The target is glycine cleavage system protein H from Lactobacillaceae: MINMAGTIDDSRYFWKARATDGNFRIGLSDAAREEFGEISSVTFSTSDKEIRDGHDFLTLESPNTVSDTTVLHSPESGEVVRFHTELLYQPDLINSADRNKNWIVEVY

The starting binder is a nanobody, numbered sequentially along its chain: QVQLQESGGGLVQAGGSLRLSCAASGNISSLFAYGWYRQAPGKEREFVAGIDEERTSYADSVKGRFTISRDNAKNTVYLQMNSLKPEDTAVYYCAAWDLATFSKYWGQGTQVTVSS

Structure prediction before any mutation:
């Protein structure tokens, strides 16, 4: 999807919620899991201290898709507190509906 | 420019044990996490165990039987495999992740065969 500024808008694939430390978490939505099916690999598109609206954010691999690979774009701009790096070596966490498992990044 | 070398695979009877090693060399100063994966013939590669500075993680199928550990002085990660079953038969791969780029590196794999 493309917003009015010509930026890719993948926001429907993410949820955002306040974490207990007052920061916000962004995670993979139910809509994304329904559309992409079981995900076998998760890669972050950047290790930078910030995410940028409409820029490459997350790469997902699924054996059930024609191309195997989907690149999702950040739903917003913000300063990164931490990435959920366990997703890199245990990607099945992102297939859970539990928001304590499927979160991707924590931002200020 | 990171090299991972697995060793310790082989043939073992069901109920037996093996210890796999994964030695890391090259530009390894920014590696932060390691994982073991396996791939049986005709199946997709699957997660077995992972380790970082905060935790270890295991696939349900190996919990209680396999233990991941690392020796930072030797830049080596181990997978202790106990109570082996024929369904554990696979090529086992070591992987490592670079914190600065999130790049992933793979070893070449080591065969584990568990006979009944």
């Amino acid at each position: 999807m493309i917003n009015m500024a010509g930026t890719i808008d993948d926001s429907r694939y993410f949820w955002k919620a306040r974490a207990t430390d007052g920061n916000f978490r962004i995670g993979l939505s139910d809509a994304a899991r329904e559309e992409f099916g079981e995900i076998s690999s998760v890669t972050f598109s950047t290790s930078d201290k910030e995410i940028r609206d409409g820029h490459d954010f997350l790469t997902l691999e699924s054996p059930n898709t024609v191309s195997d690979t989907t690149v999702l774009h950040s739903p917003e701009s913000g300063e990164v507190v931490r990435f959920h790096t366990e997703l890199l070596y245990q990607p099945d966490l992102i297939n859970s509906a539990d928001r304590n498992k499927n979160w991707i990044v924590e931002v200020y | 420019q990171v090299q991972l070398q697995e060793s310790g695979g082989g043939l073992v009877q069901a109920g037996g044990s093996l210890r796999l090693s994964c030695a890391a060399s090259g530009n390894i100063s920014s590696l932060f996490a390691y994982g073991w994966y396996r791939q049986a013939p005709g199946k997709e590669r699957e997660f077995v165990a992972g380790i970082d500075e905060e935790r270890t993680s295991y696939a349900d199928s190996v919990k209680g039987r396999f233990t991941i550990s690392r020796d930072n002085a030797k830049n080596t990660v181990y997978l202790q495999m106990n109570s082996l079953k024929p369904e554990d038969t696979a090529v086992y791969y070591c992987a490592a992740w670079d914190l600065a780029t999130f790049s992933k590196y793979w070893g070449q794999g080591t065969q584990v065969t568990v006979s009944s």

All structures and effects on binding described here are computed predictions, not laboratory measurements.

The first trial makes D52F, Y58H and A100E in the parent, the best design so far. Binder Asp52 hydrogen-bonds to target Tyr89, Tyr58 grazes target Gln90, and Ala100's backbone bonds to target Ser47. Do these mutations strengthen, weaken or preserve binding? They preserve it, by this estimate, and the parent stays. The pose shifts: Phe52 rests on target Thr85 and bonds to Tyr89 through its backbone, while His58 and Glu100 make no steady contact. Gains may offset losses.

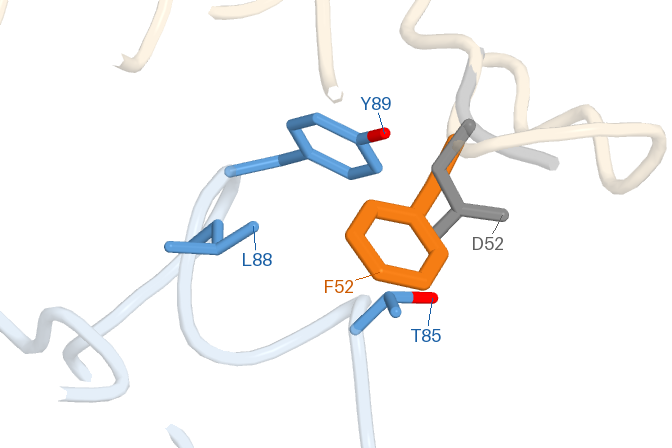
D52F near target Thr85, Leu88 and Tyr89, with the old binder overlaid on the new pose (old side chain gray, new orange, target blue). Dashes in these pictures mark polar contacts in a single prediction; some don't hold up in repeat predictions, and the text doesn't count them.

Binder Phe102, in CDR3, lies against target Phe44, Thr46, Ser47, Phe83, Thr85 and Leu88, while Lys104 has no steady partner. Could A100P, F102L and K104D cost the binder some grip? Yes, the predicted grip loosens greatly, and no reliable pose emerges. Leucine may underfill that patch, and proline lacks a backbone hydrogen-bond donor.

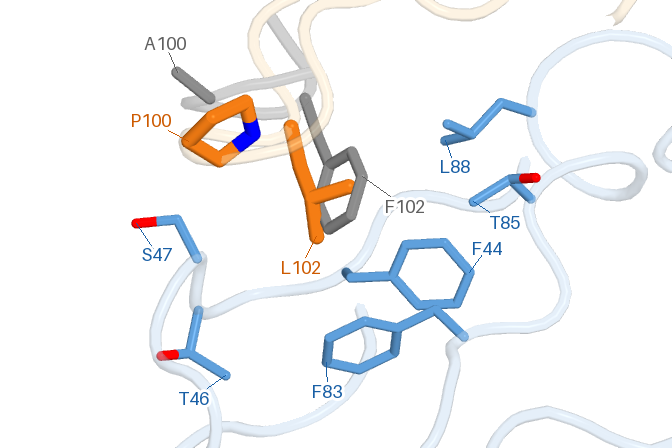
F102L and A100P near target Phe44, Ser47, Phe83 and Leu88.

Binder Ser57, in CDR2, hydrogen-bonds to target Glu86 and Gln90, and Leu99 brushes target Ser47. Might S57D and L99Y, with F102I at the same patch, bind more poorly? Yes, far poorer binding is expected, with no trustworthy placement. Repulsion between Asp57 and Glu86 and the missing ring are both plausible causes.

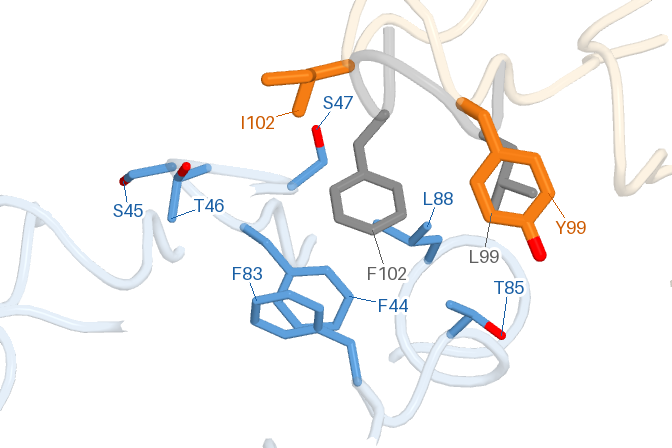
F102I and L99Y overlaid on the parent's pose, near target Phe44, Ser47 and Phe83.

Binder Ile28 and Ser103 make no steady contact, and Ala100 binds through its backbone. What is the best estimate for I28V, A100V and S103A? Predicted binding is preserved, and the parent stays. Val100 keeps the bond to target Ser47, presumably because valine offers the same backbone.

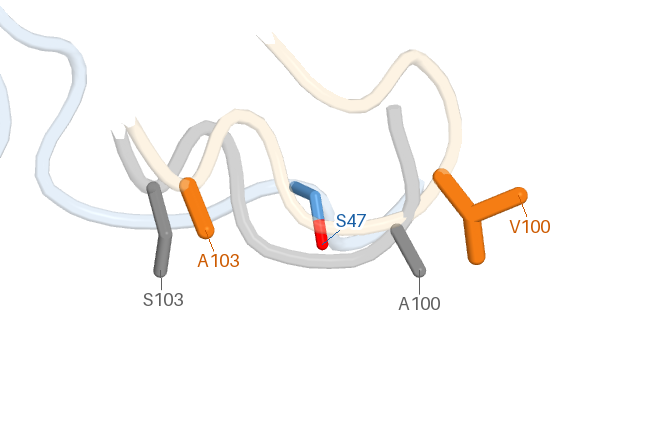
A100V and S103A with target Ser47.

Could D52N, S57K and Y58D, at binder positions facing target Tyr89, Glu86 and Gln90, loosen the grip? Yes, severely in the prediction, leaving the pose uncertain. Lysine might seem to suit Glu86, but three changes in charge may disrupt CDR2's hydrogen bonds.

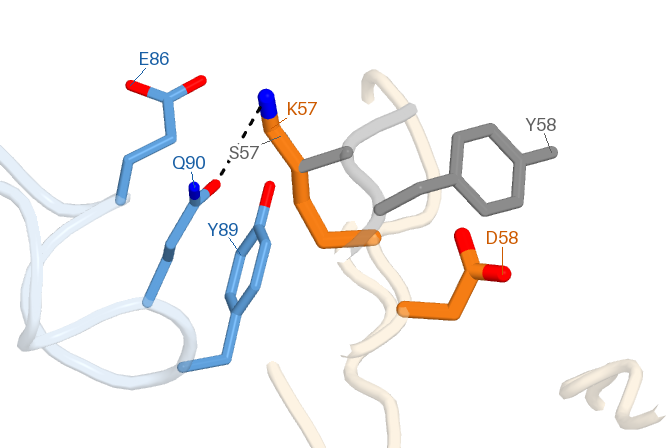
S57K and Y58D near target Glu86, Tyr89 and Gln90.

Binder Gly50 skims target Tyr89, which Asp52 also contacts, and Leu99 brushes target Ser47. Might G50K, D52L and L99F bind more poorly? Yes, much poorer binding is expected, without a dependable pose. A long lysine could crowd Tyr89, though its effect is not isolated.

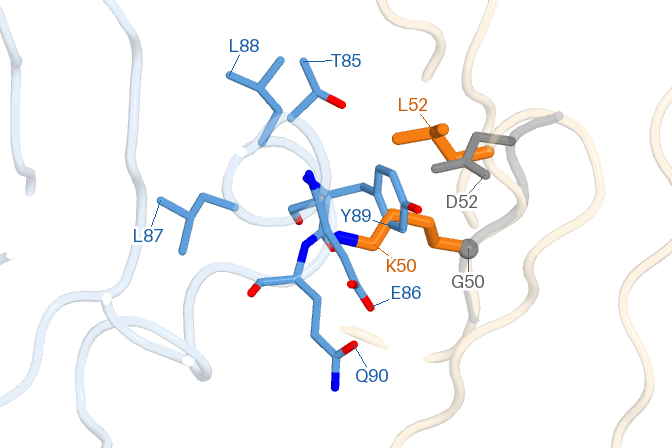
G50K and D52L overlaid on the parent's pose, near target Glu86, Tyr89 and Gln90.

Binder Ala33, in CDR1, touches target Tyr89, while Arg55 forms a salt bridge with target Glu86 and Ser57 hydrogen-bonds to it. Do A33F, R55Y and S57D strengthen, weaken or preserve binding? They weaken it greatly, by this estimate, and the pose is unresolved. Bulk beside Tyr89 and an acid beside Glu86 may both hurt.

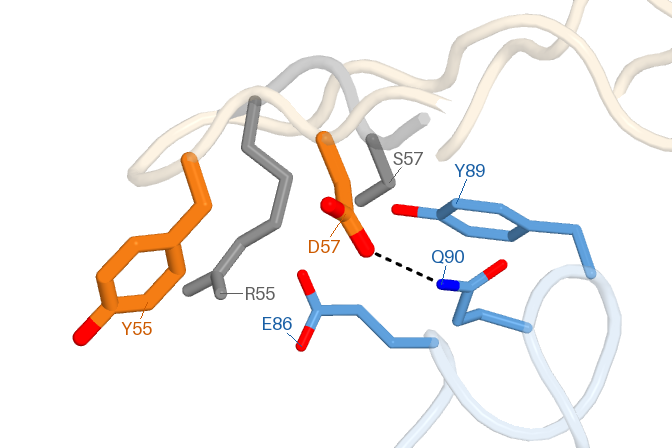
S57D and R55Y near target Glu86, Tyr89 and Gln90.

Could D52I alone, replacing the binder aspartate that bonds to target Tyr89, cost some grip? Yes, the modelled grip loosens, with no convincing pose. Isoleucine cannot make that side-chain bond. Since the Phe52 variant managed by shifting, shape probably matters too.

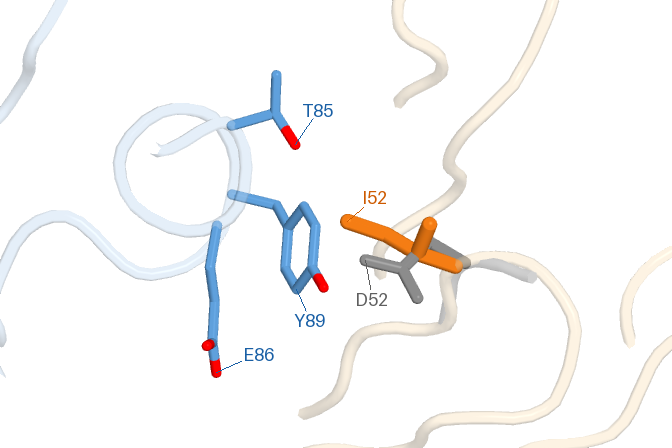
D52I overlaid on the parent's pose, near target Thr85, Glu86 and Tyr89.

Binder Leu31 and Ser103 lack steady contacts, and Ala33 meets target Tyr89. Might L31N, A33V and S103A bind more poorly? No, this variant is expected to bind better and becomes the parent. Val33 still meets Tyr89, perhaps more snugly, although binder Phe32 and Phe102 lose touch with target Thr85. Asn31 and Ala103 stay clear of the target, and the credit cannot be divided here.

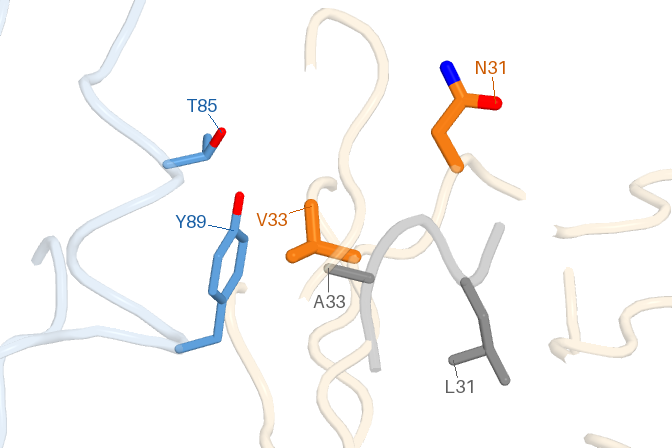
A33V and L31N near target Thr85 and Tyr89.

What is the best estimate for V33F, at the binder valine resting against target Tyr89? Predicted binding weakens sharply, and no credible pose remains. Together with the earlier Phe33 variant, this suggests room for a small hydrophobic group but not a ring.

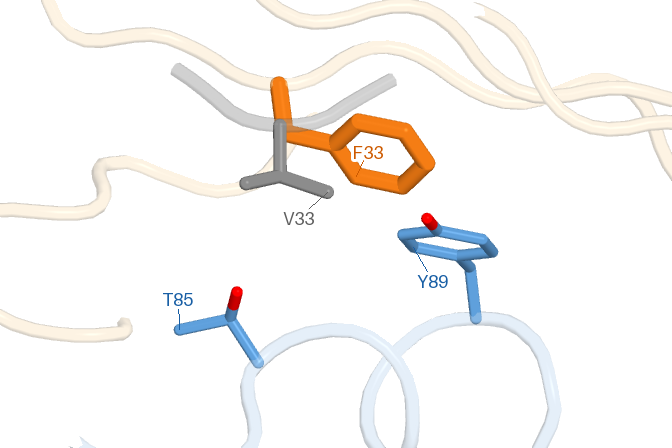
V33F near target Thr85 and Tyr89.

Binder Ile51 grazes target Tyr89, Asp52 now bonds to target Thr85 and Tyr89, and Phe102 covers the patch around target Phe44 and Phe83. Could I51G, D52E and F102G cost some grip? Yes, the predicted grip loosens. Glu52 keeps Thr85 but loses Tyr89, and Gly102 only brushes target Thr43. Uncovering the hydrophobic patch is a likely cost.

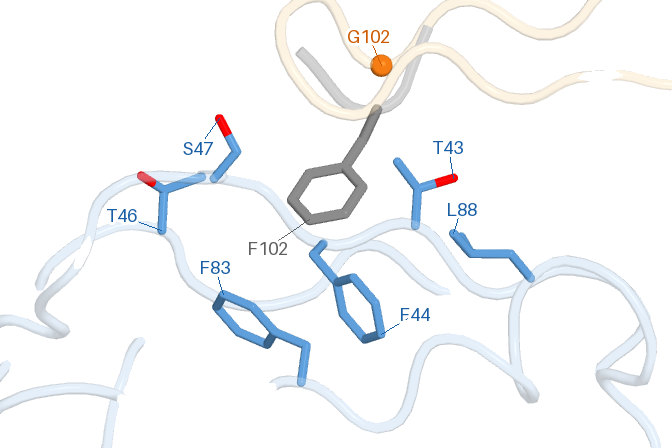
F102G near target Thr43, Phe44, Phe83 and Leu88.

Binder Gly50 skims target Tyr89, Ser57 bonds to target Glu86, and Ala100 to target Ser47. Might G50A, S57T and A100R bind more poorly? Yes, poorer binding is expected. Arg100 keeps the backbone bond, but Thr57 loses its bond, and Ala50 presses on Tyr89 as binder Asp52 stops lying against it. The added methyl groups may crowd this spot.

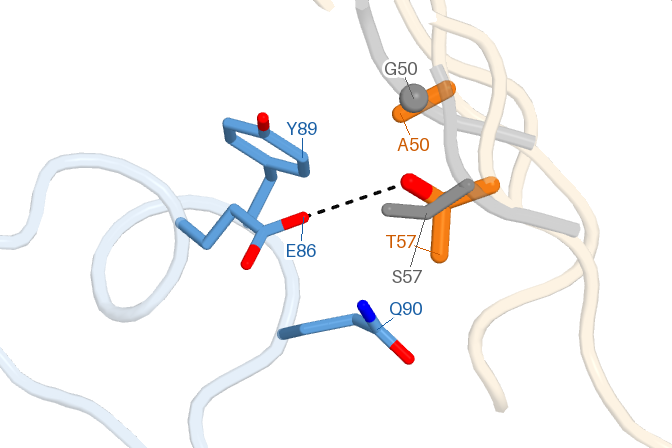
S57T and G50A near target Glu86, Tyr89 and Gln90.

Binder Trp97, in CDR3, lies against target Leu88 and Tyr89. Does W97F strengthen, weaken or preserve binding? It weakens it greatly, by this estimate. Phe97 touches both residues, yet binder Asp52 no longer nestles against Tyr89, and new bonds from binder Lys104 to target Val42 and Thr43 do not compensate. Tryptophan's broader ring probably supports the surrounding fit.

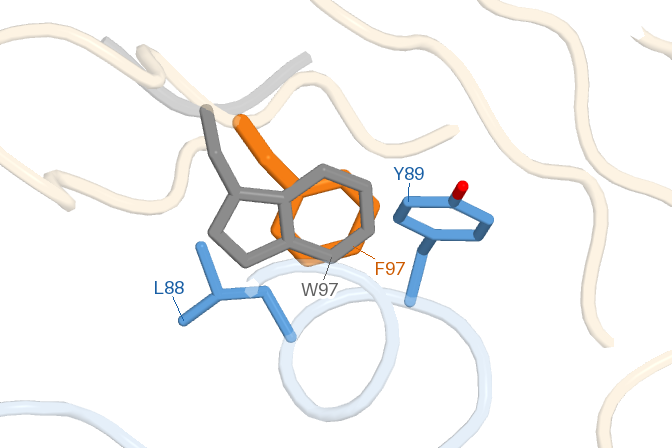
W97F with target Leu88 and Tyr89.

Binder Arg55 leans on target Glu86 and forms a salt bridge with it. Could R55G cost some grip? No, the predicted grip tightens, and this becomes the parent. Gly55 only grazes target Tyr89, while binder Ser57 settles against that ring and Asp52 loses its bond to it. Glycine may let CDR2 adopt a shape worth more than the salt bridge.

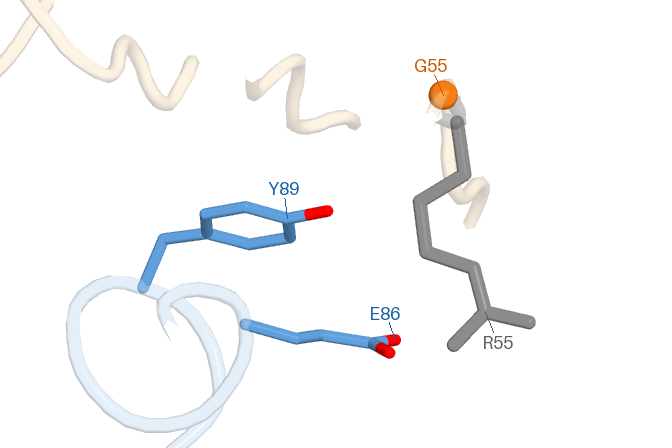
R55G near target Glu86 and Tyr89.

Binder Tyr34 and Ile51 lightly touch target Tyr89, and Asp52 now bonds to target Thr85 and the Glu86 backbone. Might Y34I, I51F and D52S bind more poorly? Yes, poorer binding is expected. Ser52 bonds to Tyr89 instead, and binder Glu54 picks up Thr85. That may be a poor exchange, or the other two mutations may disturb the nanobody's fold.

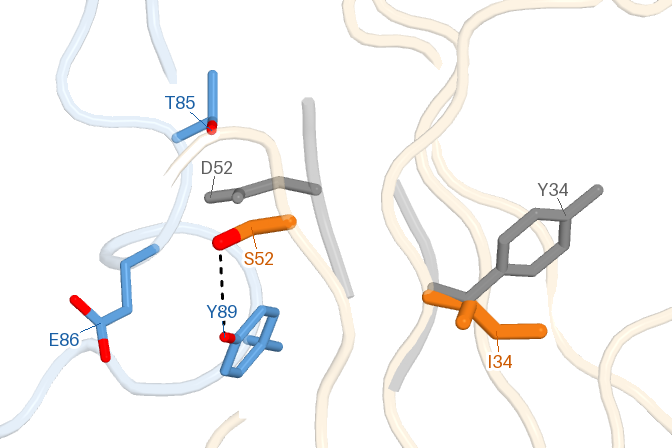
D52S and Y34I near target Thr85, Glu86 and Tyr89.

Binder Gly50 and Glu54 graze target Tyr89 and Arg82 respectively, while Ser57 contacts target Glu86 and Tyr89. What is the best estimate for G50V, E54T and S57I? Predicted binding weakens greatly. Val50 meets Tyr89 and Ile57 meets target Gln90, but the binder's framework Phe47 loses both, and Thr54 has no steady partner. The branched side chains may wedge the surfaces apart.

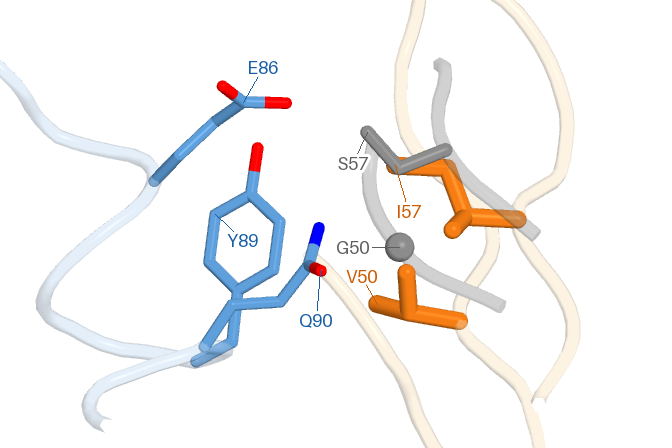
S57I and G50V near target Glu86, Tyr89 and Gln90.

Binder Asn31 makes no steady target contact. Could reverting it with N31L cost some grip? Yes, the computed grip loosens. Leu31 has no partner either, so contacts do not explain the result, but asparagine probably contributed to the earlier gain.

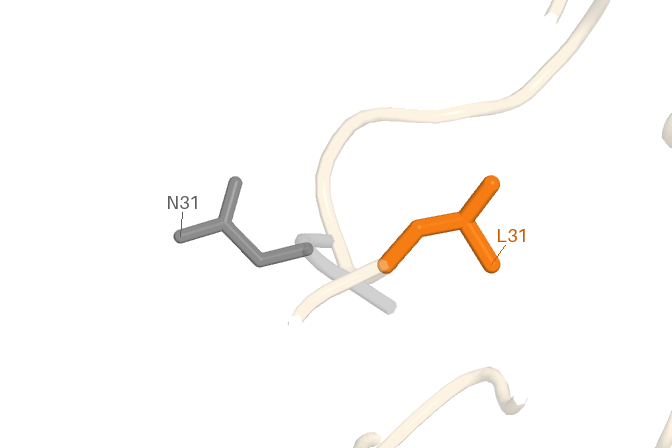
N31L, with no target residue close enough to draw.

Binder Gly55 skims target Tyr89, Trp97 lies against target Leu88 and Tyr89, and Leu99 brushes target Thr85. Might G55E, W97L and L99I bind more poorly? Yes, far poorer binding is expected, with the placement in doubt. Losing tryptophan could suffice, judging by W97F.

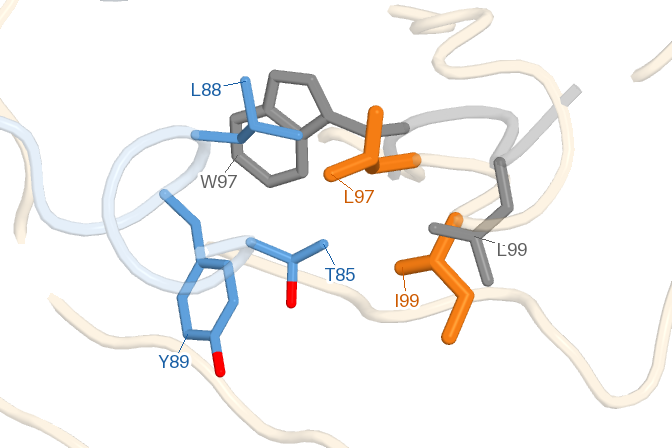
W97L and L99I near target Thr85, Leu88 and Tyr89.

Binder Ser29 and Lys104 lack steady contacts, while Ser57 bonds to target Glu86 and touches target Tyr89. Do S29T, S57G and K104R strengthen, weaken or preserve binding? They strengthen it, by this estimate, and all are kept. Gly57 bonds to Tyr89 through its backbone, Arg104 grazes target Ser41, and Thr29 stays clear. Glycine may allow a closer approach, though no variant isolates it.

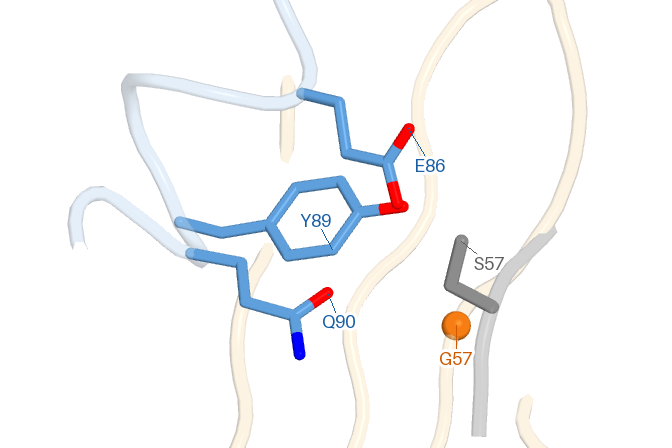
S57G near target Glu86, Tyr89 and Gln90.

The best design carries S29T, L31N, A33V, R55G, S57G, S103A and K104R, and is predicted to bind far better than the start, with a confidently modelled interface: QVQLQESGGGLVQAGGSLRLSCAASGNITSNFVYGWYRQAPGKEREFVAGIDEEGTGYADSVKGRFTISRDNAKNTVYLQMNSLKPEDTAVYYCAAWDLATFARYWGQGTQVTVSS

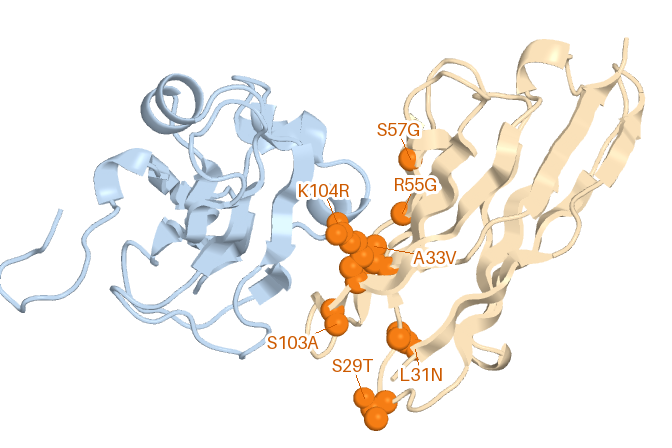
The final complex, target pale blue and binder pale orange, with side chains that differ from the start as orange spheres.

The predictions favor a binder that encloses target Tyr89 and its helical neighbours. That takes a small hydrophobic Val33, a broad Trp97 over target Leu88 and Tyr89, and framework Tyr37 and Phe47, which were never varied, bonding to Tyr89's backbone and lying against its side chain respectively. Binder Asp52 supplies hydrogen bonds to target Thr85 and the Glu86 backbone. Binder Phe102 covers the patch around target Phe44 and Phe83, and every variant lacking its ring fared worse, though always alongside other mutations. Binder position 100 reaches target Ser47 by its backbone and tolerates valine.

The predictions also favor glycine at binder positions 50, 55 and 57, and Asn31 despite its lack of contact. They argue against a ring at 33, a smaller side chain at 97 and isoleucine at 52, and, less certainly, against bulk or charge at 50 and 57. Close fit around target Tyr89 appears to matter more than a salt bridge to Glu86.